# A nanobody against methionine--tRNA ligase subunit beta

The target was methionine--tRNA ligase subunit beta from Desulfovibrio, or possibly one domain of it. The site lay across strands and neighbouring loops that mixed charged and hydrophobic side chains.

Target sequence: ALQQEAPAEKAPKAAPAAEGQSGEISFDQFKAVEMRAGTVVVAEKHPNADRILRLEIDFDEGQPRQILSGLADYYKPEELVGKQVIAVLNLAPRKIRGLMSNGMVLTAEKDGKLSVLTPAAPVPNGSQIA

Starting nanobody (VHH): QVQLVESGGGSVQAGGSLRLSCAASGTTSSINAMGWFRQAPGKEREGVAALTVRTGTTYYADSVKGRFTVSLDNAKNTVYLQMNSLKPEDTALYYCAAIVYPVLGWHNDELYDYWGQGTQVTVSA

The predicted pose of the binder on its target:
Amino acid sequence: ALQQEAPAEKAPKAAPAAEGQSGEISFDQFKAVEMRAGTVVVAEKHPNADRILRLEIDFDEGQPRQILSGLADYYKPEELVGKQVIAVLNLAPRKIRGLMSNGMVLTAEKDGKLSVLTPAAPVPNGSQIA
Amino acid sequence: QVQLVESGGGSVQAGGSLRLSCAASGTTSSINAMGWFRQAPGKEREGVAALTVRTGTTYYADSVKGRFTVSLDNAKNTVYLQMNSLKPEDTALYYCAAIVYPVLGWHNDELYDYWGQGTQVTVSA
Repeated sequence: ALQQEAPAEKAPKAAPAAEGQSGEISFDQFKAVEMRAGTVVVAEKHPNADRILRLEIDFDEGQPRQILSGLADYYKPEELVGKQVIAVLNLAPRKIRGLMSNGMVLTAEKDGKLSVLTPAAPVPNGSQIA
Repeated sequence: QVQLVESGGGSVQAGGSLRLSCAASGTTSSINAMGWFRQAPGKEREGVAALTVRTGTTYYADSVKGRFTVSLDNAKNTVYLQMNSLKPEDTALYYCAAIVYPVLGWHNDELYDYWGQGTQVTVSA
């Protein structure tokens, strides 16, 4: 079967701004990132790294999730135990110095100052972030 | 897989300048940031400067601010470190490194995924 010609052109309109030129994402792209609040139940120095903490975080998944985070220069482990944090859960697992990391704790960082993100008030473990 | 190749190291007298280059090849579209680290004999490796590829945001150690400039040539997948007003304490082996993951502490070398072999910079008094 023959292909049909596209409809005739009308007067040119201003081209829409290219998606992604300013770093914009769609809502579907945002929704693809699974983020949850959880409570740090274990925090310790990574056995094979000087600047990484090994965290186990309770997201109400039946067992804590191990996440490795470059927080050692900013937090002592005892400061984090019991603290709620926000993490991305659906990153592919990453091996760092012999241990697996199953997510990414969110932080804010500027001018050498770093702070973990936490809910303003306690929320249930596993709470969705929007 | 990313390969990093440094060049531009050498010897210079104090007050002089050098420009280091780091060419990236392989799956370079996956690179989120590139950085420069250095290690002097008997000292820990330290972050010098870094640049995020997508946004061009730059970071510098306090010891090099105003003297060093990191920049990127995206067409060549090459990051540069322009080092001006060099001092003897800048003497070190300089490494290029790249992160494919989001940057968490630009100076934390343990989170960089790929490394070059290093290029020596020697600054004599």

All structures and binding outcomes here were computed, not measured. Numbering ran sequentially along each chain rather than by an antibody scheme. Residues belong to the nanobody unless marked as the target's. Each candidate was built from, and compared with, the best design so far, called the working design. The starting nanobody had no reliable modelled pose.

## CDR3 and CDR2 facing the target's strands

The first candidate changed L to N at position 104 and D to S at position 113, both in CDR3. Predicted binding went up. A defined pose emerged, with N104 hydrogen-bonding to target T107, including its backbone, and packing against target E109. S113 made no lasting contact. An amide can pair with an exposed backbone as leucine cannot, which may explain the gain, though neither mutation was tested alone. Both entered the working design.

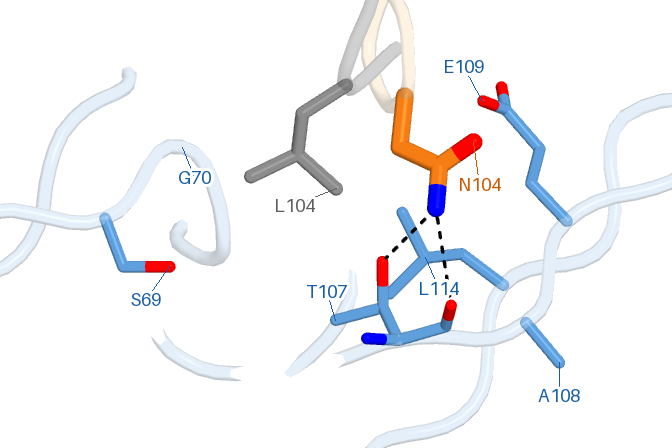
L to N at position 104 near target T107, E109 and L114, with the old side chain gray, the new one orange and target residues blue. Only one of the repeated predictions is pictured each time, with dashes for its possible hydrogen bonds; the text goes by what most predictions agree on, which may be fewer bonds.

Next came Y to E at position 101 and V to I at position 103, in CDR3. Modelled binding was lower. Y101 had rested against target R94 and I96, while V103 had grazed target E109. The candidate had no dependable pose to show which mutation mattered, and was dropped.

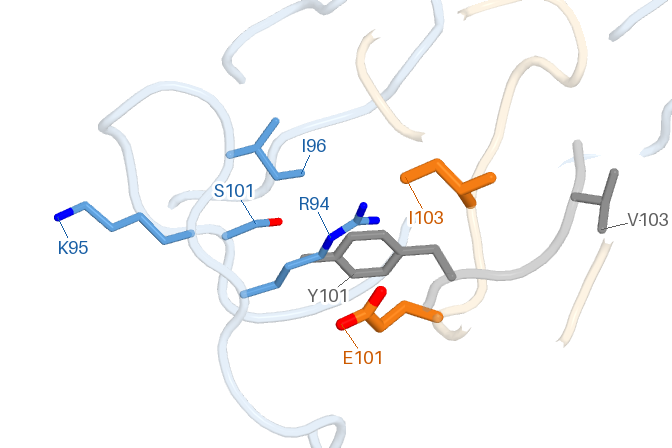
Y to E at position 101 and V to I at position 103, with target R94, K95 and I96.

Y to E at position 101 returned, alongside Y to R at position 59 in CDR2 and G to V at position 105 in CDR3. The prediction was an improvement over the working design. In a shifted pose, E101 kept the packing on target R94 and added a salt bridge to it. R59 bridged to target E109, where tyrosine had made no regular contact. V105 traded glycine's backbone hydrogen bond to target E109 for packing on target G70 and Y74. Elsewhere, S113 gained a hydrogen bond to target R94, and N108 stopped packing on target R51. Complementary charges and added nonpolar contact plausibly helped together, and all three mutations were kept.

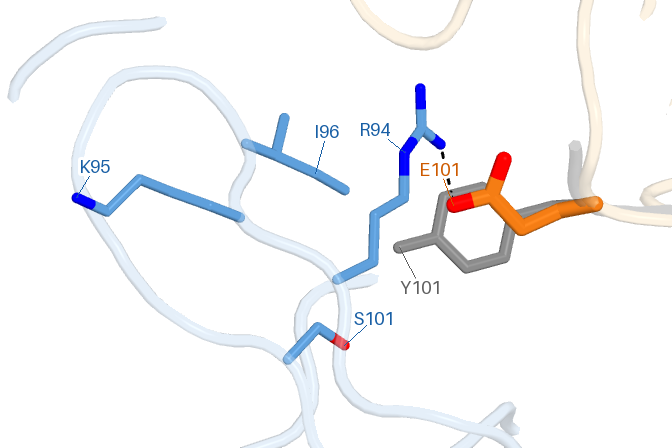
Y to E at position 101 beside target R94, K95 and I96.

## CDR2 and CDR3 around the target's loops

The following candidate changed T to V at position 55 in CDR2, with N to S at position 108 and L to N at position 111 in CDR3. Predicted binding fell sharply, and the pose became uncertain. T55 had not engaged the target, but N108 had hydrogen-bonded to the backbone of target R51. L111 had packed on target I52, its own backbone bonding to target R94. Serine may have been too short and asparagine too polar for those roles. The working design stayed.

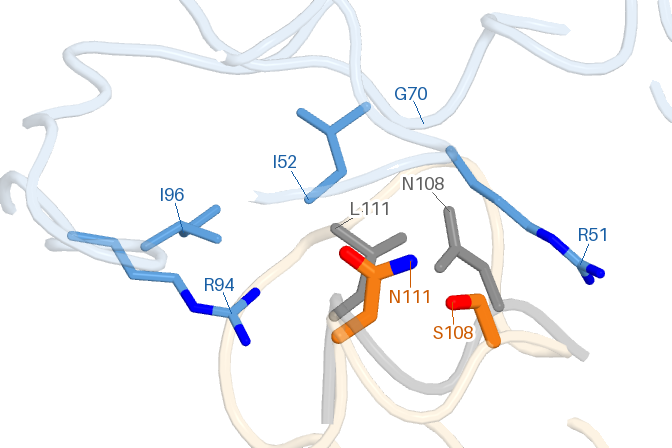
L to N at position 111 and N to S at position 108 near target R51, I52 and R94.

Three conservative mutations followed: T to S at position 55, R to K at position 59 and D to E at position 109 in CDR3. Computed binding was much lower, and they were discarded. Position 55 remained out of contact, K59 preserved the salt bridge to target E109, and N108 regained packing on target R51. However, the nanobody's E109 lost the bridge that D109 had made to target R51. This suggested that side-chain length mattered there as well as charge.

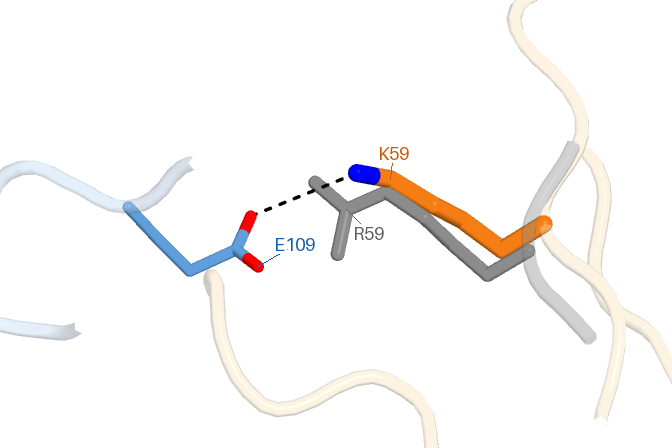
R to K at position 59 opposite target E109.

Another candidate paired V to I at position 103 with W to Y at position 106, in CDR3. It was a large predicted step backward, left no convincing pose and was set aside. V103 had only brushed target M104, and W106 had no persistent contact, so the contacts did not explain the loss.

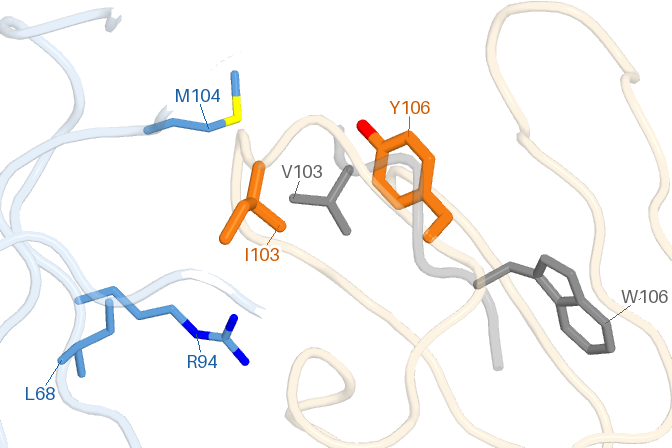
V to I at position 103 and W to Y at position 106, overlaid on the earlier pose near target L68, R94 and M104.

## The middle of CDR3

N to T at position 104 was tried with N to D at position 108. Predicted binding dropped steeply, with no settled pose, and neither was retained. The asparagines had hydrogen-bonded to target T107 and to the backbone of target R51, respectively. Threonine has less reach, and aspartate lacks the amide's donor group, so either could have disrupted those bonds.

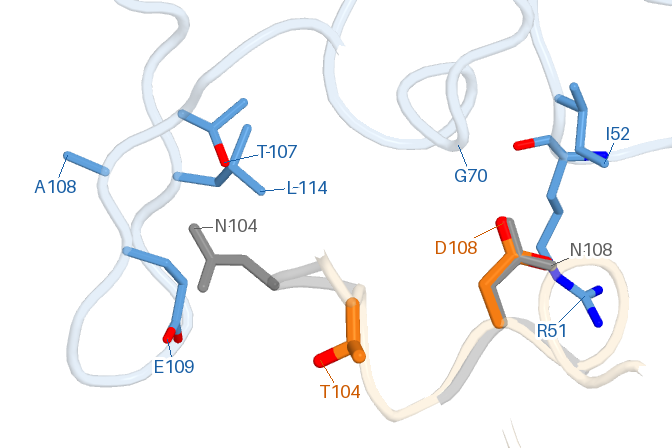
N to T at position 104 and N to D at position 108, overlaid on the earlier pose near target R51, T107 and E109.

Next were N to Y at position 104, L to V at position 111 and Y to F at position 112. Modelled binding was far lower, and no pose could be trusted. Tyrosine may have crowded the spot by target T107, while valine may have fallen short of target I52. Y112 had made only glancing contact with target R94. The candidate was dropped.

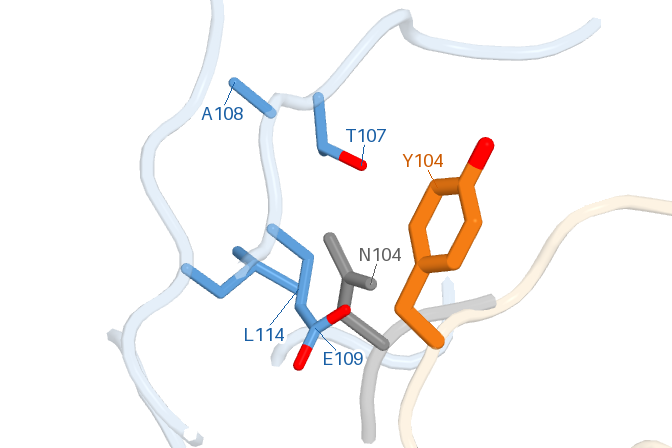
N to Y at position 104 near target T107, E109 and L114.

A further candidate reverted E to Y at position 101 and changed N to Q at position 108. By prediction, it fell well behind the working design. Y101 still packed on target R94, but without the salt bridge. The longer Q108 packed on target R51 and G70 and bonded to the backbone of target G70 instead of target R51. D109 also lost its bridge to target R51, and P102 its packing on target M104. The new packing apparently could not replace the lost charge pairs, and both mutations were abandoned.

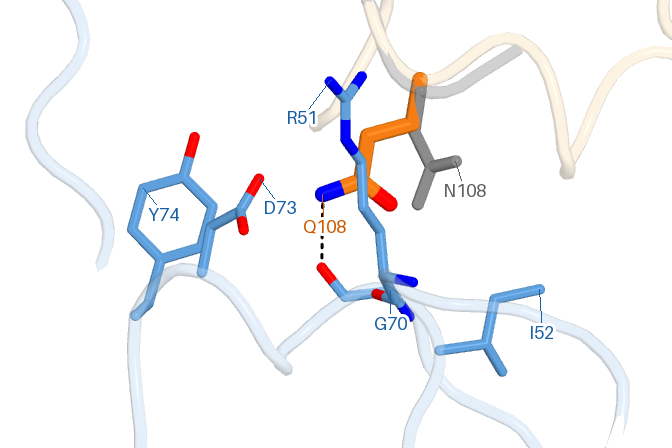
N to Q at position 108 near target R51, G70 and Y74.

N to L at position 108 came with L to I at position 111. Computed binding went down markedly, without a clear pose. Leucine's side chain could not reproduce the hydrogen bond to target R51, and isoleucine's branching may have fitted poorly against target I52. Neither was carried forward.

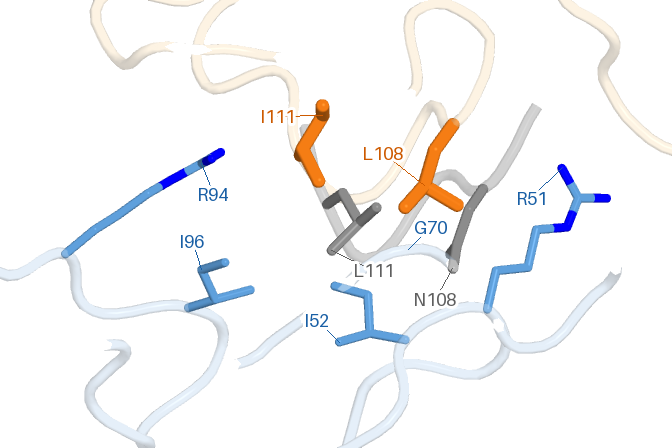
N to L at position 108 and L to I at position 111 near target R51, I52 and R94.

Then came N to G at position 104, H to L at position 107 and L to P at position 111. Predicted binding was much lower, and the pose was unresolved. Glycine removed the amide facing target T107, leucine replaced a ring that had packed on target Y74, and proline may have distorted the backbone that bonded to target R94. The working design was unchanged.

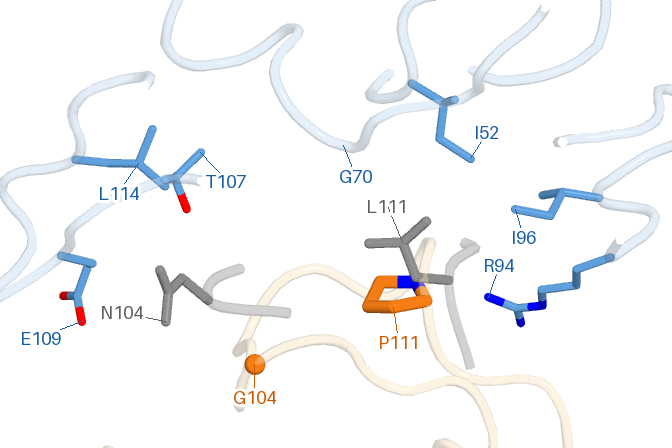
N to G at position 104 and L to P at position 111, overlaid on the earlier pose near target I52, R94 and T107.

## The edge of the interface

The next candidate combined S to D at position 29 in CDR1, V to T at position 100 in CDR3 and W to Y at position 106. It improved on the working design in predicted binding. None of these positions held a contact before or after, so the effect was probably indirect. As the pose shifted, R59 gained a hydrogen bond to target Y74, V105 moved its packing from target Y74 to target L114, and L111 reached target I96. N104 lost a hydrogen bond to target T107, and P102 left target M104. All three mutations were adopted.

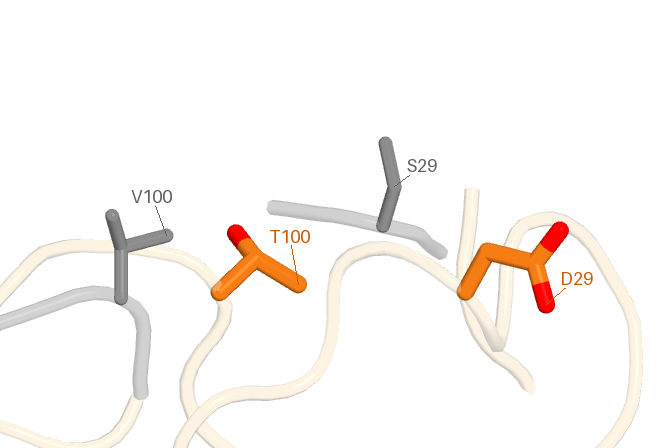
S to D at position 29 and V to T at position 100, with no target residue close enough to draw.

R to K at position 54 in CDR2 was then paired with V to I at position 103. Predicted binding rose, and both joined the working design. Position 54 stayed unengaged, and I103 skimmed target M104 as valine had. The pose moved again, costing R59 and H107 their hydrogen bonds to target Y74, and L111 its packing on target I96. These contacts did not account for the gain. Isoleucine at position 103 had appeared in earlier losing candidates, so its effect seemed to depend on the surrounding sequence.

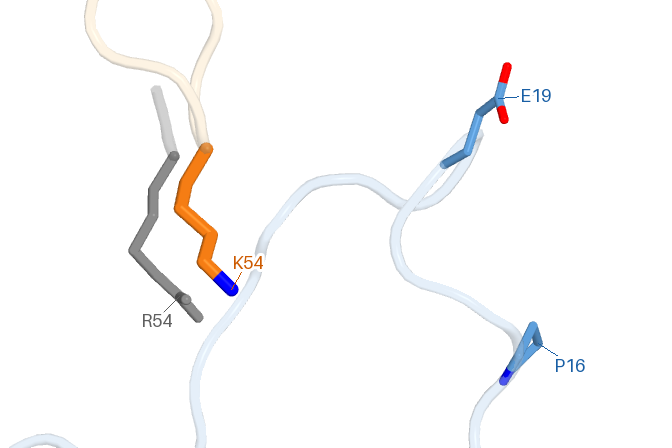
R to K at position 54, with target P16 and E19.

## CDR3 between target M104 and R51

N to H at position 104 was combined with D to V at position 109. Modelled binding was far lower, with no credible pose, and the pair was discarded. By this stage N104 packed on target M104 and hydrogen-bonded to the backbone of target V105, a geometry that histidine may not have matched. Valine could not retain D109's salt bridge to target R51.

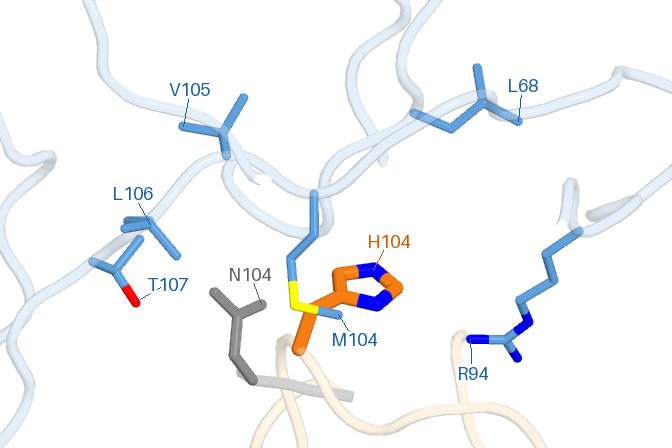
N to H at position 104, overlaid on the earlier pose near target M104, V105 and T107.

Another candidate reverted N to L at position 104 and changed L to R at position 111. It was a major predicted setback, lacked a stable pose and was not kept. Leucine removed the amide facing the backbone of target V105. Arginine replaced the hydrophobic contact with target I52 and brought positive charge near target R94 and R97, which may have been repulsive.

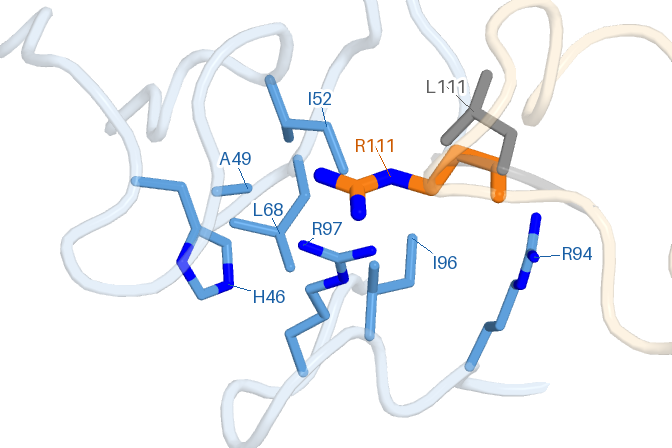
L to R at position 111, overlaid on the earlier pose near target I52, R94 and R97.

## The whole interface

The best design was the one that added K54 and I103. Its modelled interface was well defined, and it was predicted to bind far better than the starting nanobody.

Final sequence: QVQLVESGGGSVQAGGSLRLSCAASGTTDSINAMGWFRQAPGKEREGVAALTVKTGTTRYADSVKGRFTVSLDNAKNTVYLQMNSLKPEDTALYYCAAITEPINVYHNDELYSYWGQGTQVTVSA

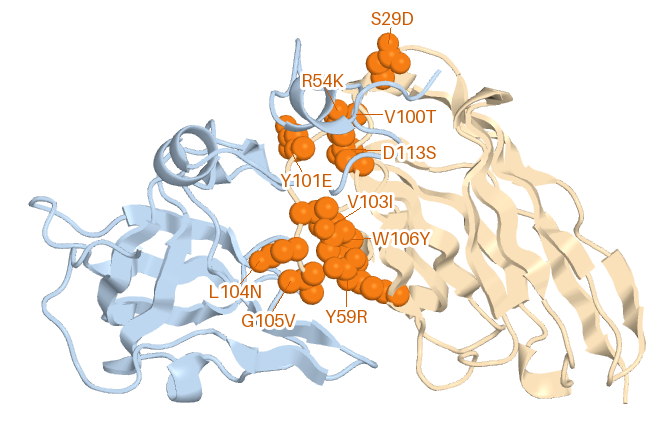
The final complex, with the target pale blue, the nanobody pale orange and side chains that differ from the start as orange spheres.

The predictions favored acidic side chains facing the target's arginines: E101 at target R94, D109 and framework E44 at target R51, and E110 at target R97. E110 also packed along the target's loop from A49 to I52 and bonded to its backbone, despite the like charge of target D50. Basic side chains suited the target's acids, with R59 at target E109 and framework K65 at target D111.

Asparagine was favored at positions 104 and 108, bonding to the backbone of target V105 and of target R51 and G70, respectively. Nonpolar packing came from L111 on target I52, V105 on target G70 and L114, P102 on target L91, and I99 on target R94.

Because mutations came in groups, single-position preferences remained inferences. Still, the predictions argued against replacing N104, N108 or L111, even conservatively, against lengthening or neutralizing D109, and against giving up the charge at position 101 once it was paired with target R94.